# Minibinder design against a ribonuclease P protein component

The target was the ribonuclease P protein component from the Parcubacteria group.

Target sequence: MAIPTVNRLTRREDFEEVFKKGKTVSGSFLFLKRLIDGRKTKPRISVVVPLKTAKMASQRNKARRIVSEVINSLLDKIDSKLTAVIVVTKMPENNINKLLRDDCLSVIKKSNILK

Starting binder sequence: DLEDLLEALMVENPDFFNSPGSKKYAALFEREARELIKRVSSGSSKGISALLAIFDKYRDLAEAAQ

Co-folded model of the target and the binder:
Amino acid sequence: MAIPTVNRLTRREDFEEVFKKGKTVSGSFLFLKRLIDGRKTKPRISVVVPLKTAKMASQRNKARRIVSEVINSLLDKIDSKLTAVIVVTKMPENNINKLLRDDCLSVIKKSNILK
Amino acid sequence: DLEDLLEALMVENPDFFNSPGSKKYAALFEREARELIKRVSSGSSKGISALLAIFDKYRDLAEAAQ
């Protein structure tokens, strides 16, 4: 299930700020790059699975869906001023759903972005 | 990493990258963006600005052609 449109990071200016100034927390399979923007009223998050992480589009779509579902389950608890990109850097060899989900939860907690 | 930014732009702008009316401009953007990535150190502030400027250029051209 995709992240709701209102919570997607889509604006050029927001991408620029996150990539230039955002701070990174890394897990085993993904990292989260983010900043807190006092002008925001809803979290804005983009989930990215690069070609170098998985060559098959189906694998990339699966990984994106797993991470997006974790984000969706936490949206009401995430800081309303968050602007973030999550990048999946490595696919687990086995138990993909559990390992990506657990790593995403761990990174979110470490990022100190929950209310 | 500029490759991560390129991928994020593609994922978050499907109407530009996937629609038949803009597809020609999306292909031109991707080609020019990848040439920039070959030339520029990953993560530089100037590289980020340059990539986004290329994106704006082709998005604006696609909109003008509609």

All structures and effects on binding described here came from computational prediction, not from laboratory measurement.

## Central contacts of binder helices 1 and 4

Introducing Leu5 to Gln and Leu9 to Met into the binder sharply lowered its predicted affinity. Both leucines, in helix 1, had lain against target Phe15, and Leu5 also met target Phe19. The candidate could not be placed reliably. Polar glutamine probably suited this aromatic patch poorly, although neither change was tested alone.

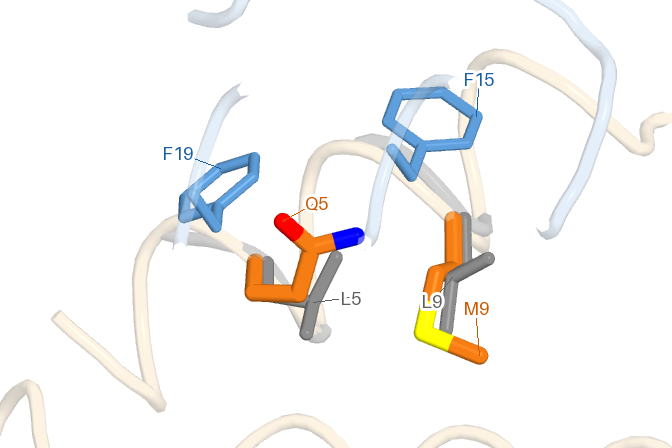
Leu5 to Gln and Leu9 to Met, overlaid on the parent pose by target Phe15 and Phe19, with old side chains gray, new ones orange and target residues blue. In every panel, a dashed line is a polar contact in that particular model; the description keeps to bonds found in a majority of the models.

When binder Asp4 to Met and Leu52 to Asp were combined, predicted affinity fell steeply, leaving no dependable binding mode. Asp4 had rested on target Phe19 and Val87, and Leu52, in helix 4, on target Arg12 and Glu16. Aspartate at 52 would remove nonpolar surface and put negative charge near that glutamate, a possible cause.

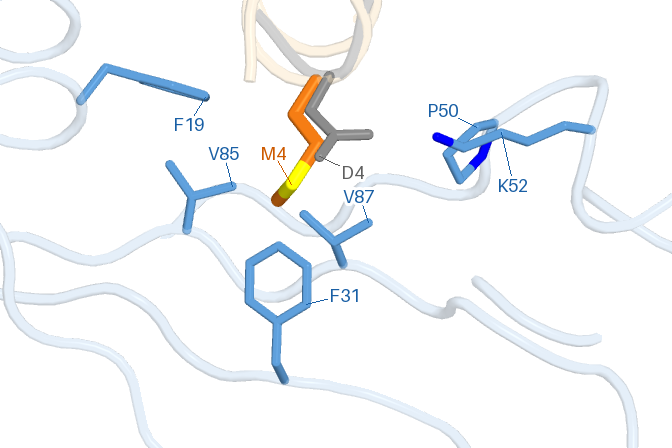
Asp4 to Met, overlaid on the parent pose near target Phe19, Phe31 and Val87.

With binder Ala8 to Gly and Ser49 to Asp, modelled binding dropped heavily. Ala8 had touched target Phe15, and Ser49 had hydrogen-bonded to target Glu16 and Lys20. The new arrangement was uncertain. Glycine removes a methyl group and tends to destabilize helices, but its effect was not separated from the aspartate's.

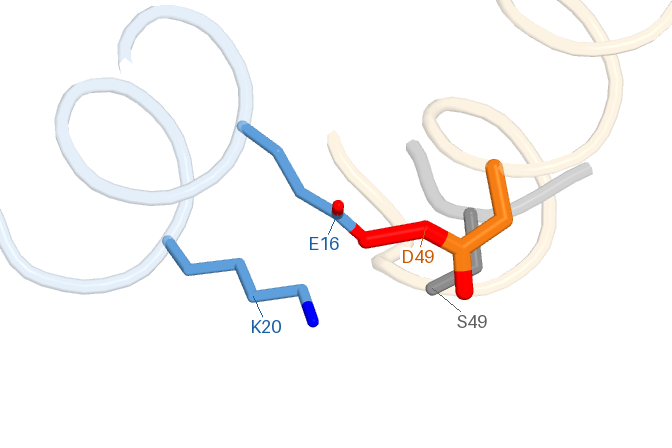
Ser49 to Asp, with target Glu16 and Lys20.

For binder Glu12 to Gln with Leu52 to Tyr, the direction of predicted binding was steeply downward, and no reliable complex emerged. Glu12 had formed a salt bridge with target Arg8 and a hydrogen bond with target Ser46. Neutral glutamine cannot form that bridge, while tyrosine added bulk at the other site.

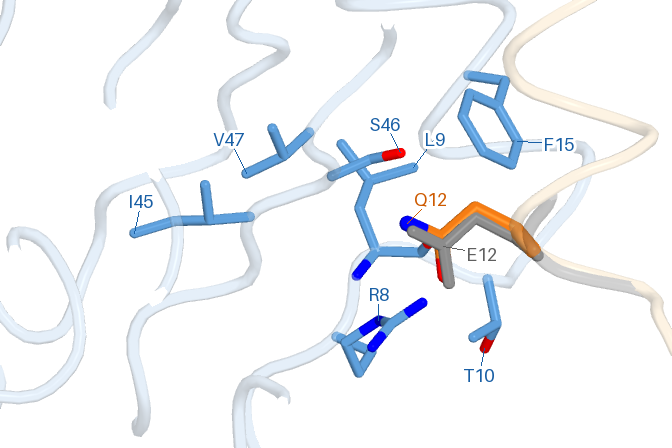
Glu12 to Gln, overlaid on the parent pose near target Arg8, Phe15 and Ser46.

If Leu52 to Tyr was made alone, the binder was expected to bind far worse, again without a well-defined position. This change was therefore sufficient for a large loss, suggesting that the space beside target Arg12 and Glu16 accommodated a rigid ring poorly. The starting design remained the parent sequence.

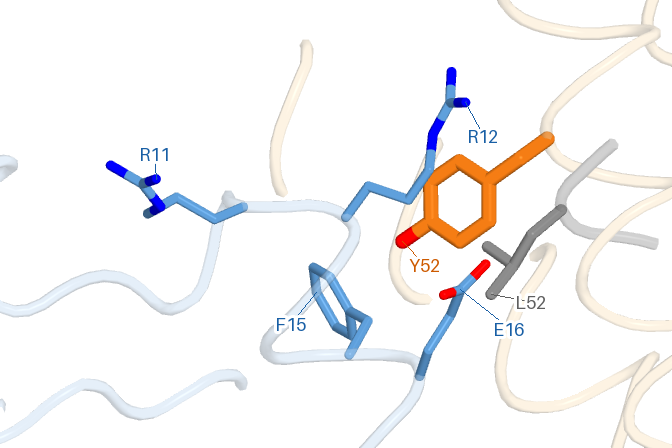
Leu52 to Tyr, with target Arg12, Phe15 and Glu16.

## The first turns of helix 1 and sites along helix 4

Introducing Asp4 to Ile and Ser45 to Asn into the binder raised its predicted affinity. Ile4 kept the contacts with target Phe19 and Val87 and added target Phe31, plausibly because a hydrocarbon suited this cluster better than a carboxylate. Asn45, in helix 4, settled against target Lys20, which serine had only grazed. The salt bridge to target Lys52 passed from binder Asp1 to Glu3, and binder Glu7 gained a hydrogen bond to the backbone of target Leu51. Neither change could be credited alone, and both entered the parent sequence.

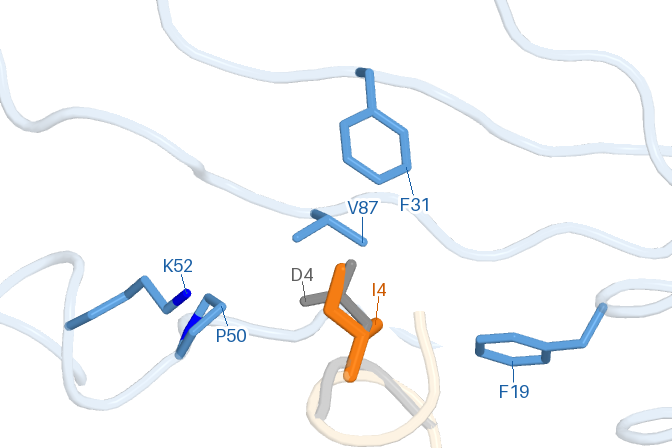
Asp4 to Ile, with target Phe19, Phe31 and Val87.

When binder Glu7 to Met accompanied Leu52 to Tyr, predicted affinity fell greatly. Met7 met target Val48 but gave up target Pro50 and the backbone hydrogen bond, while Tyr52 retained only target Arg12. Binder Leu9 and Glu12 both lost contact with target Phe15. Given its earlier effect, the tyrosine may have accounted for much of the loss.

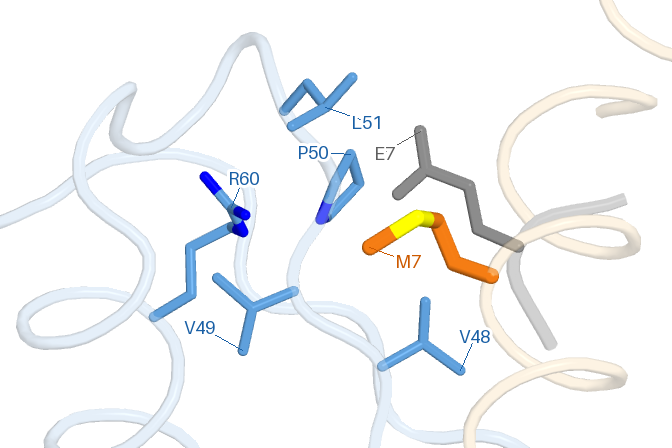
Glu7 to Met, with target Val48, Pro50 and Leu51.

With binder Glu7 to Asp and Leu52 to Met, modelled binding dropped. The shorter Asp7 still touched target Pro50 but no longer hydrogen-bonded to target Leu51. Met52 preserved the contacts with target Arg12 and Glu16, whereas binder Leu9 slipped off target Phe15. Either lost contact might have mattered.

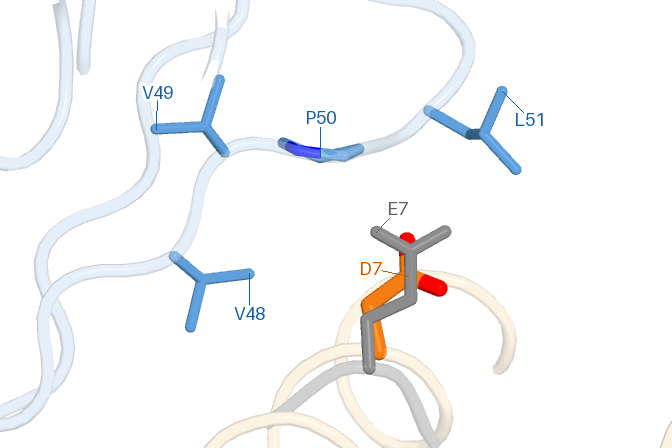
Glu7 to Asp, with target Pro50 and Leu51.

For binder Glu7 to Leu alone, predicted binding moved upward. Leucine lay against both target Val48 and Pro50, and binder Glu12 drew closer to target Arg8. The backbone hydrogen bond disappeared, as did the bridge from binder Glu3 to target Lys52. Covering the two nonpolar residues apparently outweighed these losses, and Leu7 joined the parent sequence.

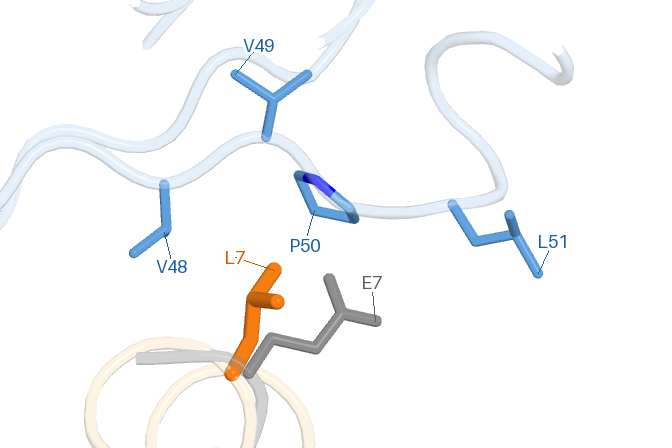
Glu7 to Leu, with target Val48 and Pro50.

## Helix 1 along the target's strand and N-terminal loop

If Leu7 to Met and Glu12 to Lys were both made, the binder was expected to bind far worse. Its placement became unreliable. Leu7 had covered target Val48 and Pro50, and Glu12 had paired with target Arg8. Lysine would turn that attraction into repulsion, a likely though unisolated cause.

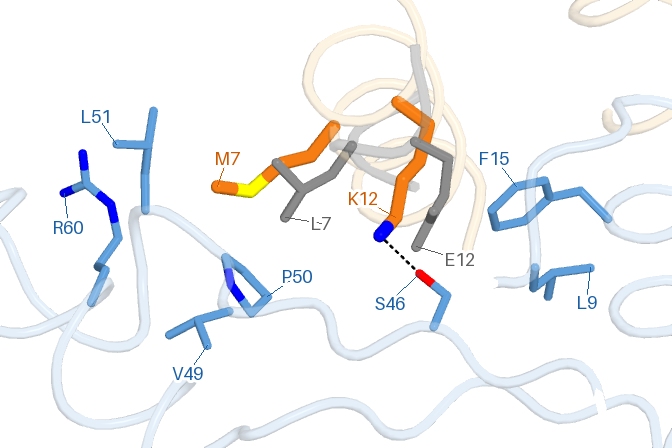
Glu12 to Lys and Leu7 to Met, with target Phe15, Ser46 and Pro50.

Introducing Glu12 to Ala and Asn45 to Tyr into the binder greatly lowered its predicted affinity. Ala12 touched target Thr10 and Phe15 but could not bond to target Arg8 or Ser46. Tyr45 stayed against target Lys20 and added a hydrogen bond to its backbone, which apparently did not compensate.

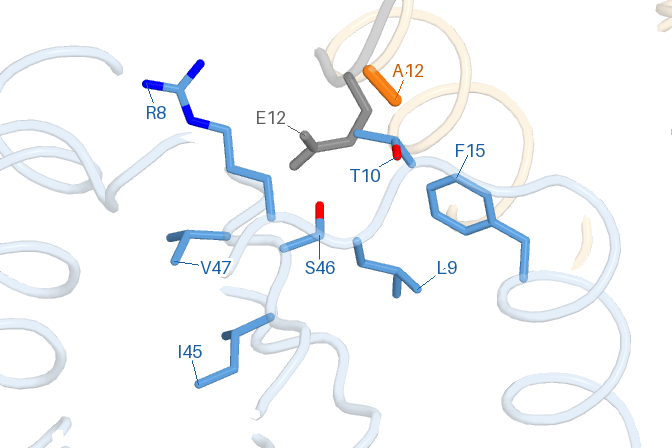
Glu12 to Ala, with target Arg8, Thr10, Phe15 and Ser46.

When binder Leu5 to Tyr was paired with Val11 to Met, predicted affinity fell sharply and the complex was poorly defined. Leu5 had sat against target Phe15 and Phe19, and Val11 against target Val48. Both replacements were larger, so crowding at either site was a reasonable interpretation.

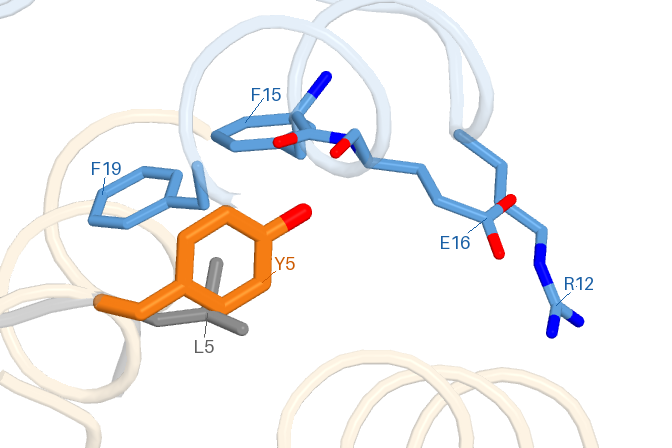
Leu5 to Tyr, overlaid on the parent pose near target Phe15 and Phe19.

With binder Val11 to Asn alone, modelled binding declined. Valine had rested on target Val48, whereas asparagine only brushed it and target Arg8, Val47 and Arg64. The amide seemed to surrender a nonpolar contact without finding a hydrogen-bond partner.

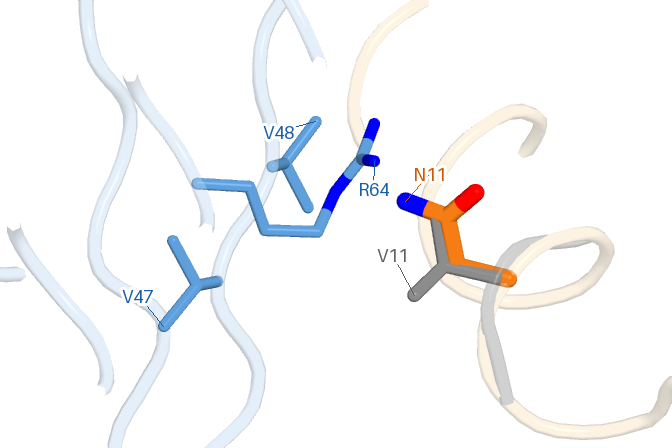
Val11 to Asn, with target Val47, Val48 and Arg64.

## Helix 4 on the target's helix, and the ends of helix 1

For binder Asp1 to Gln with Leu52 to Ile, predicted binding moved downward. The N-terminal residue only skimmed target Phe19 in either form. Leu52 had reached target Arg12, Phe15 and Glu16, but Ile52 kept only the arginine, although binder Ile48 picked up the glutamate. Branching nearer the backbone may have fitted this site less well.

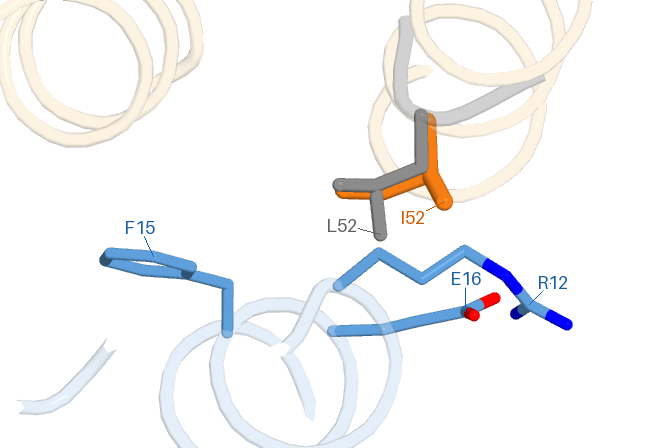
Leu52 to Ile, with target Arg12, Phe15 and Glu16.

If Leu7 to Thr and Glu12 to Asp were made, the binder was expected to bind much worse. Thr7 retained target Val48 but lost target Pro50. Asp12 kept its contact with target Phe15 and its hydrogen bond to target Ser46, but not the bridge to target Arg8. Side-chain reach thus appeared to matter as well as charge.

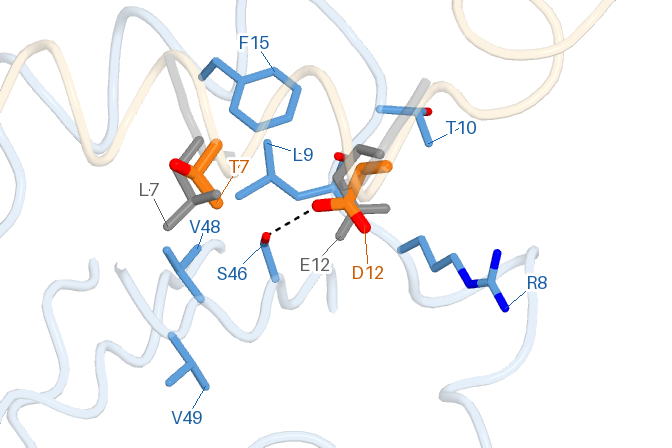
Glu12 to Asp and Leu7 to Thr, with target Arg8, Ser46 and Val48.

Introducing Ser49 to Ala and Leu52 to Phe into the binder lowered its predicted affinity substantially. Alanine removed the hydrogen bonds to target Glu16 and Lys20. Phe52 touched the same residues as leucine, but binder Glu12 left target Phe15, and binder Ile48 shifted from target Lys20 to Glu16. The ring may have displaced neighbouring contacts, although the lost hydrogen bonds could also have been responsible.

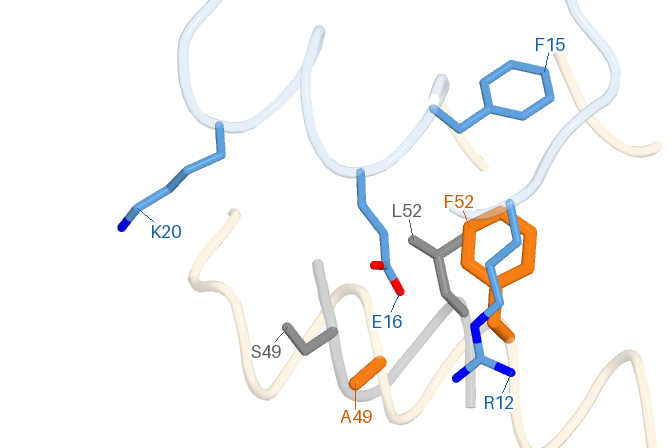
Leu52 to Phe and Ser49 to Ala, with target Arg12, Phe15, Glu16 and Lys20.

When binder Lys24 to Arg was made, predicted affinity held about level. Neither side chain at this helix 3 position made lasting contact with the target, and the charge was conserved. The change was not retained.

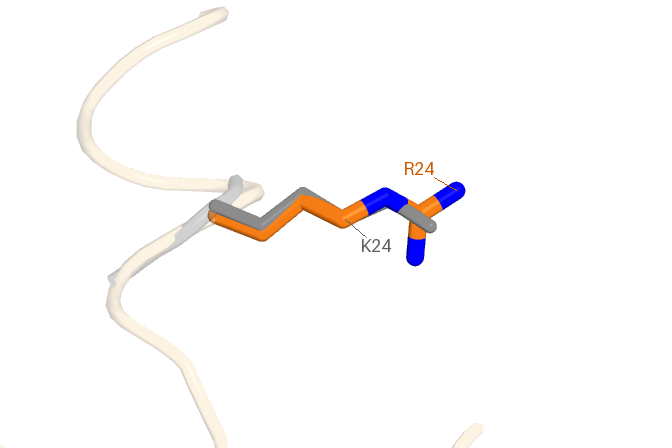
Lys24 to Arg, with no target residue close enough to be drawn.

With binder Ser49 to Asp and Phe55 to Tyr, modelled binding rose. Asp49 exchanged serine's hydrogen bonds for a salt bridge with target Lys20, despite lying near the like-charged target Glu16. Tyr55, also in helix 4, leaned on target Arg12, whereas phenylalanine had made no consistent contact. Binder Glu12 settled against target Leu9 and Thr10, and binder Asn13 hydrogen-bonded to the backbone of that threonine. Both changes entered the parent sequence, their contributions unresolved. The earlier loss with Asp49 may therefore have reflected the accompanying Gly8 or the different parent.

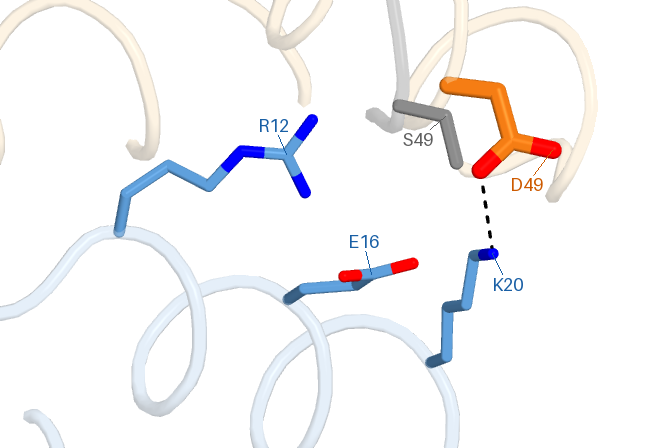
Ser49 to Asp, with target Arg12, Glu16 and Lys20.

For binder Glu12 to Ala with Asn45 to Ser, the predicted direction was downward. Ala12 again lacked the bonds to target Arg8 and Ser46, and binder Asn13 lost its hydrogen bond to target Thr10. Ser45 scarcely reached target Lys20. Both sites lost contacts, so either could have contributed, and the parent sequence was kept.

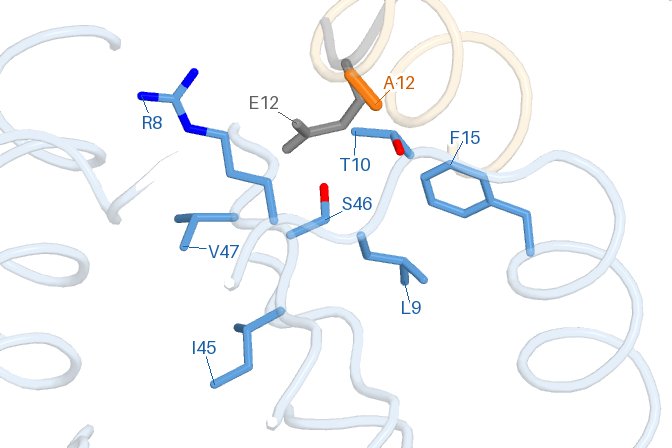
Glu12 to Ala, with target Arg8, Thr10, Phe15 and Ser46.

## The assembled interface

The best design carried Asp4 to Ile, Glu7 to Leu, Ser45 to Asn, Ser49 to Asp and Phe55 to Tyr. It was predicted to bind far better than the starting design, with a confidently modelled interface.

Final binder sequence: DLEILLLALMVENPDFFNSPGSKKYAALFEREARELIKRVSSGSNKGIDALLAIYDKYRDLAEAAQ

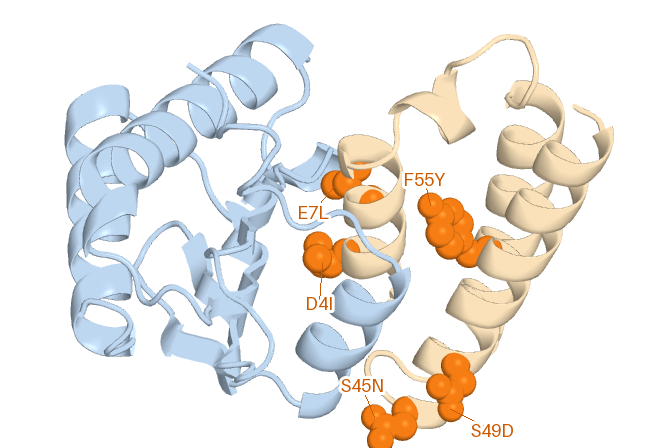
The final complex, with the target pale blue, the binder pale orange and side chains that differ from the start as orange spheres.

The predictions favored an aliphatic face on binder helix 1. Ile4, Leu5, Ala8 and Leu9 covered the patch formed by target Phe15, Phe19 and Val87, while binder Leu7 covered target Val48 and Pro50. At binder position 12 they favored glutamate, with the charge and length to engage target Arg8 and Ser46. Every candidate replacing it was predicted to bind worse, though each carried a second change.

On binder helix 4, they favored leucine at 52, against target Arg12 and Glu16, and retained Ile48 against target Phe19 and Lys20. Polar binder residues complemented the basic side chains: Asn45 and Asp49 at target Lys20, and Tyr55 and the salt-bridging Asp56 at target Arg12.

The clearest binder changes to avoid were tyrosine at 52 and asparagine at 11, each unfavorable alone. With less certainty, the predictions also disfavored other replacements of Leu52, polar or bulky residues at 5, short polar residues at 7 and glycine at 8.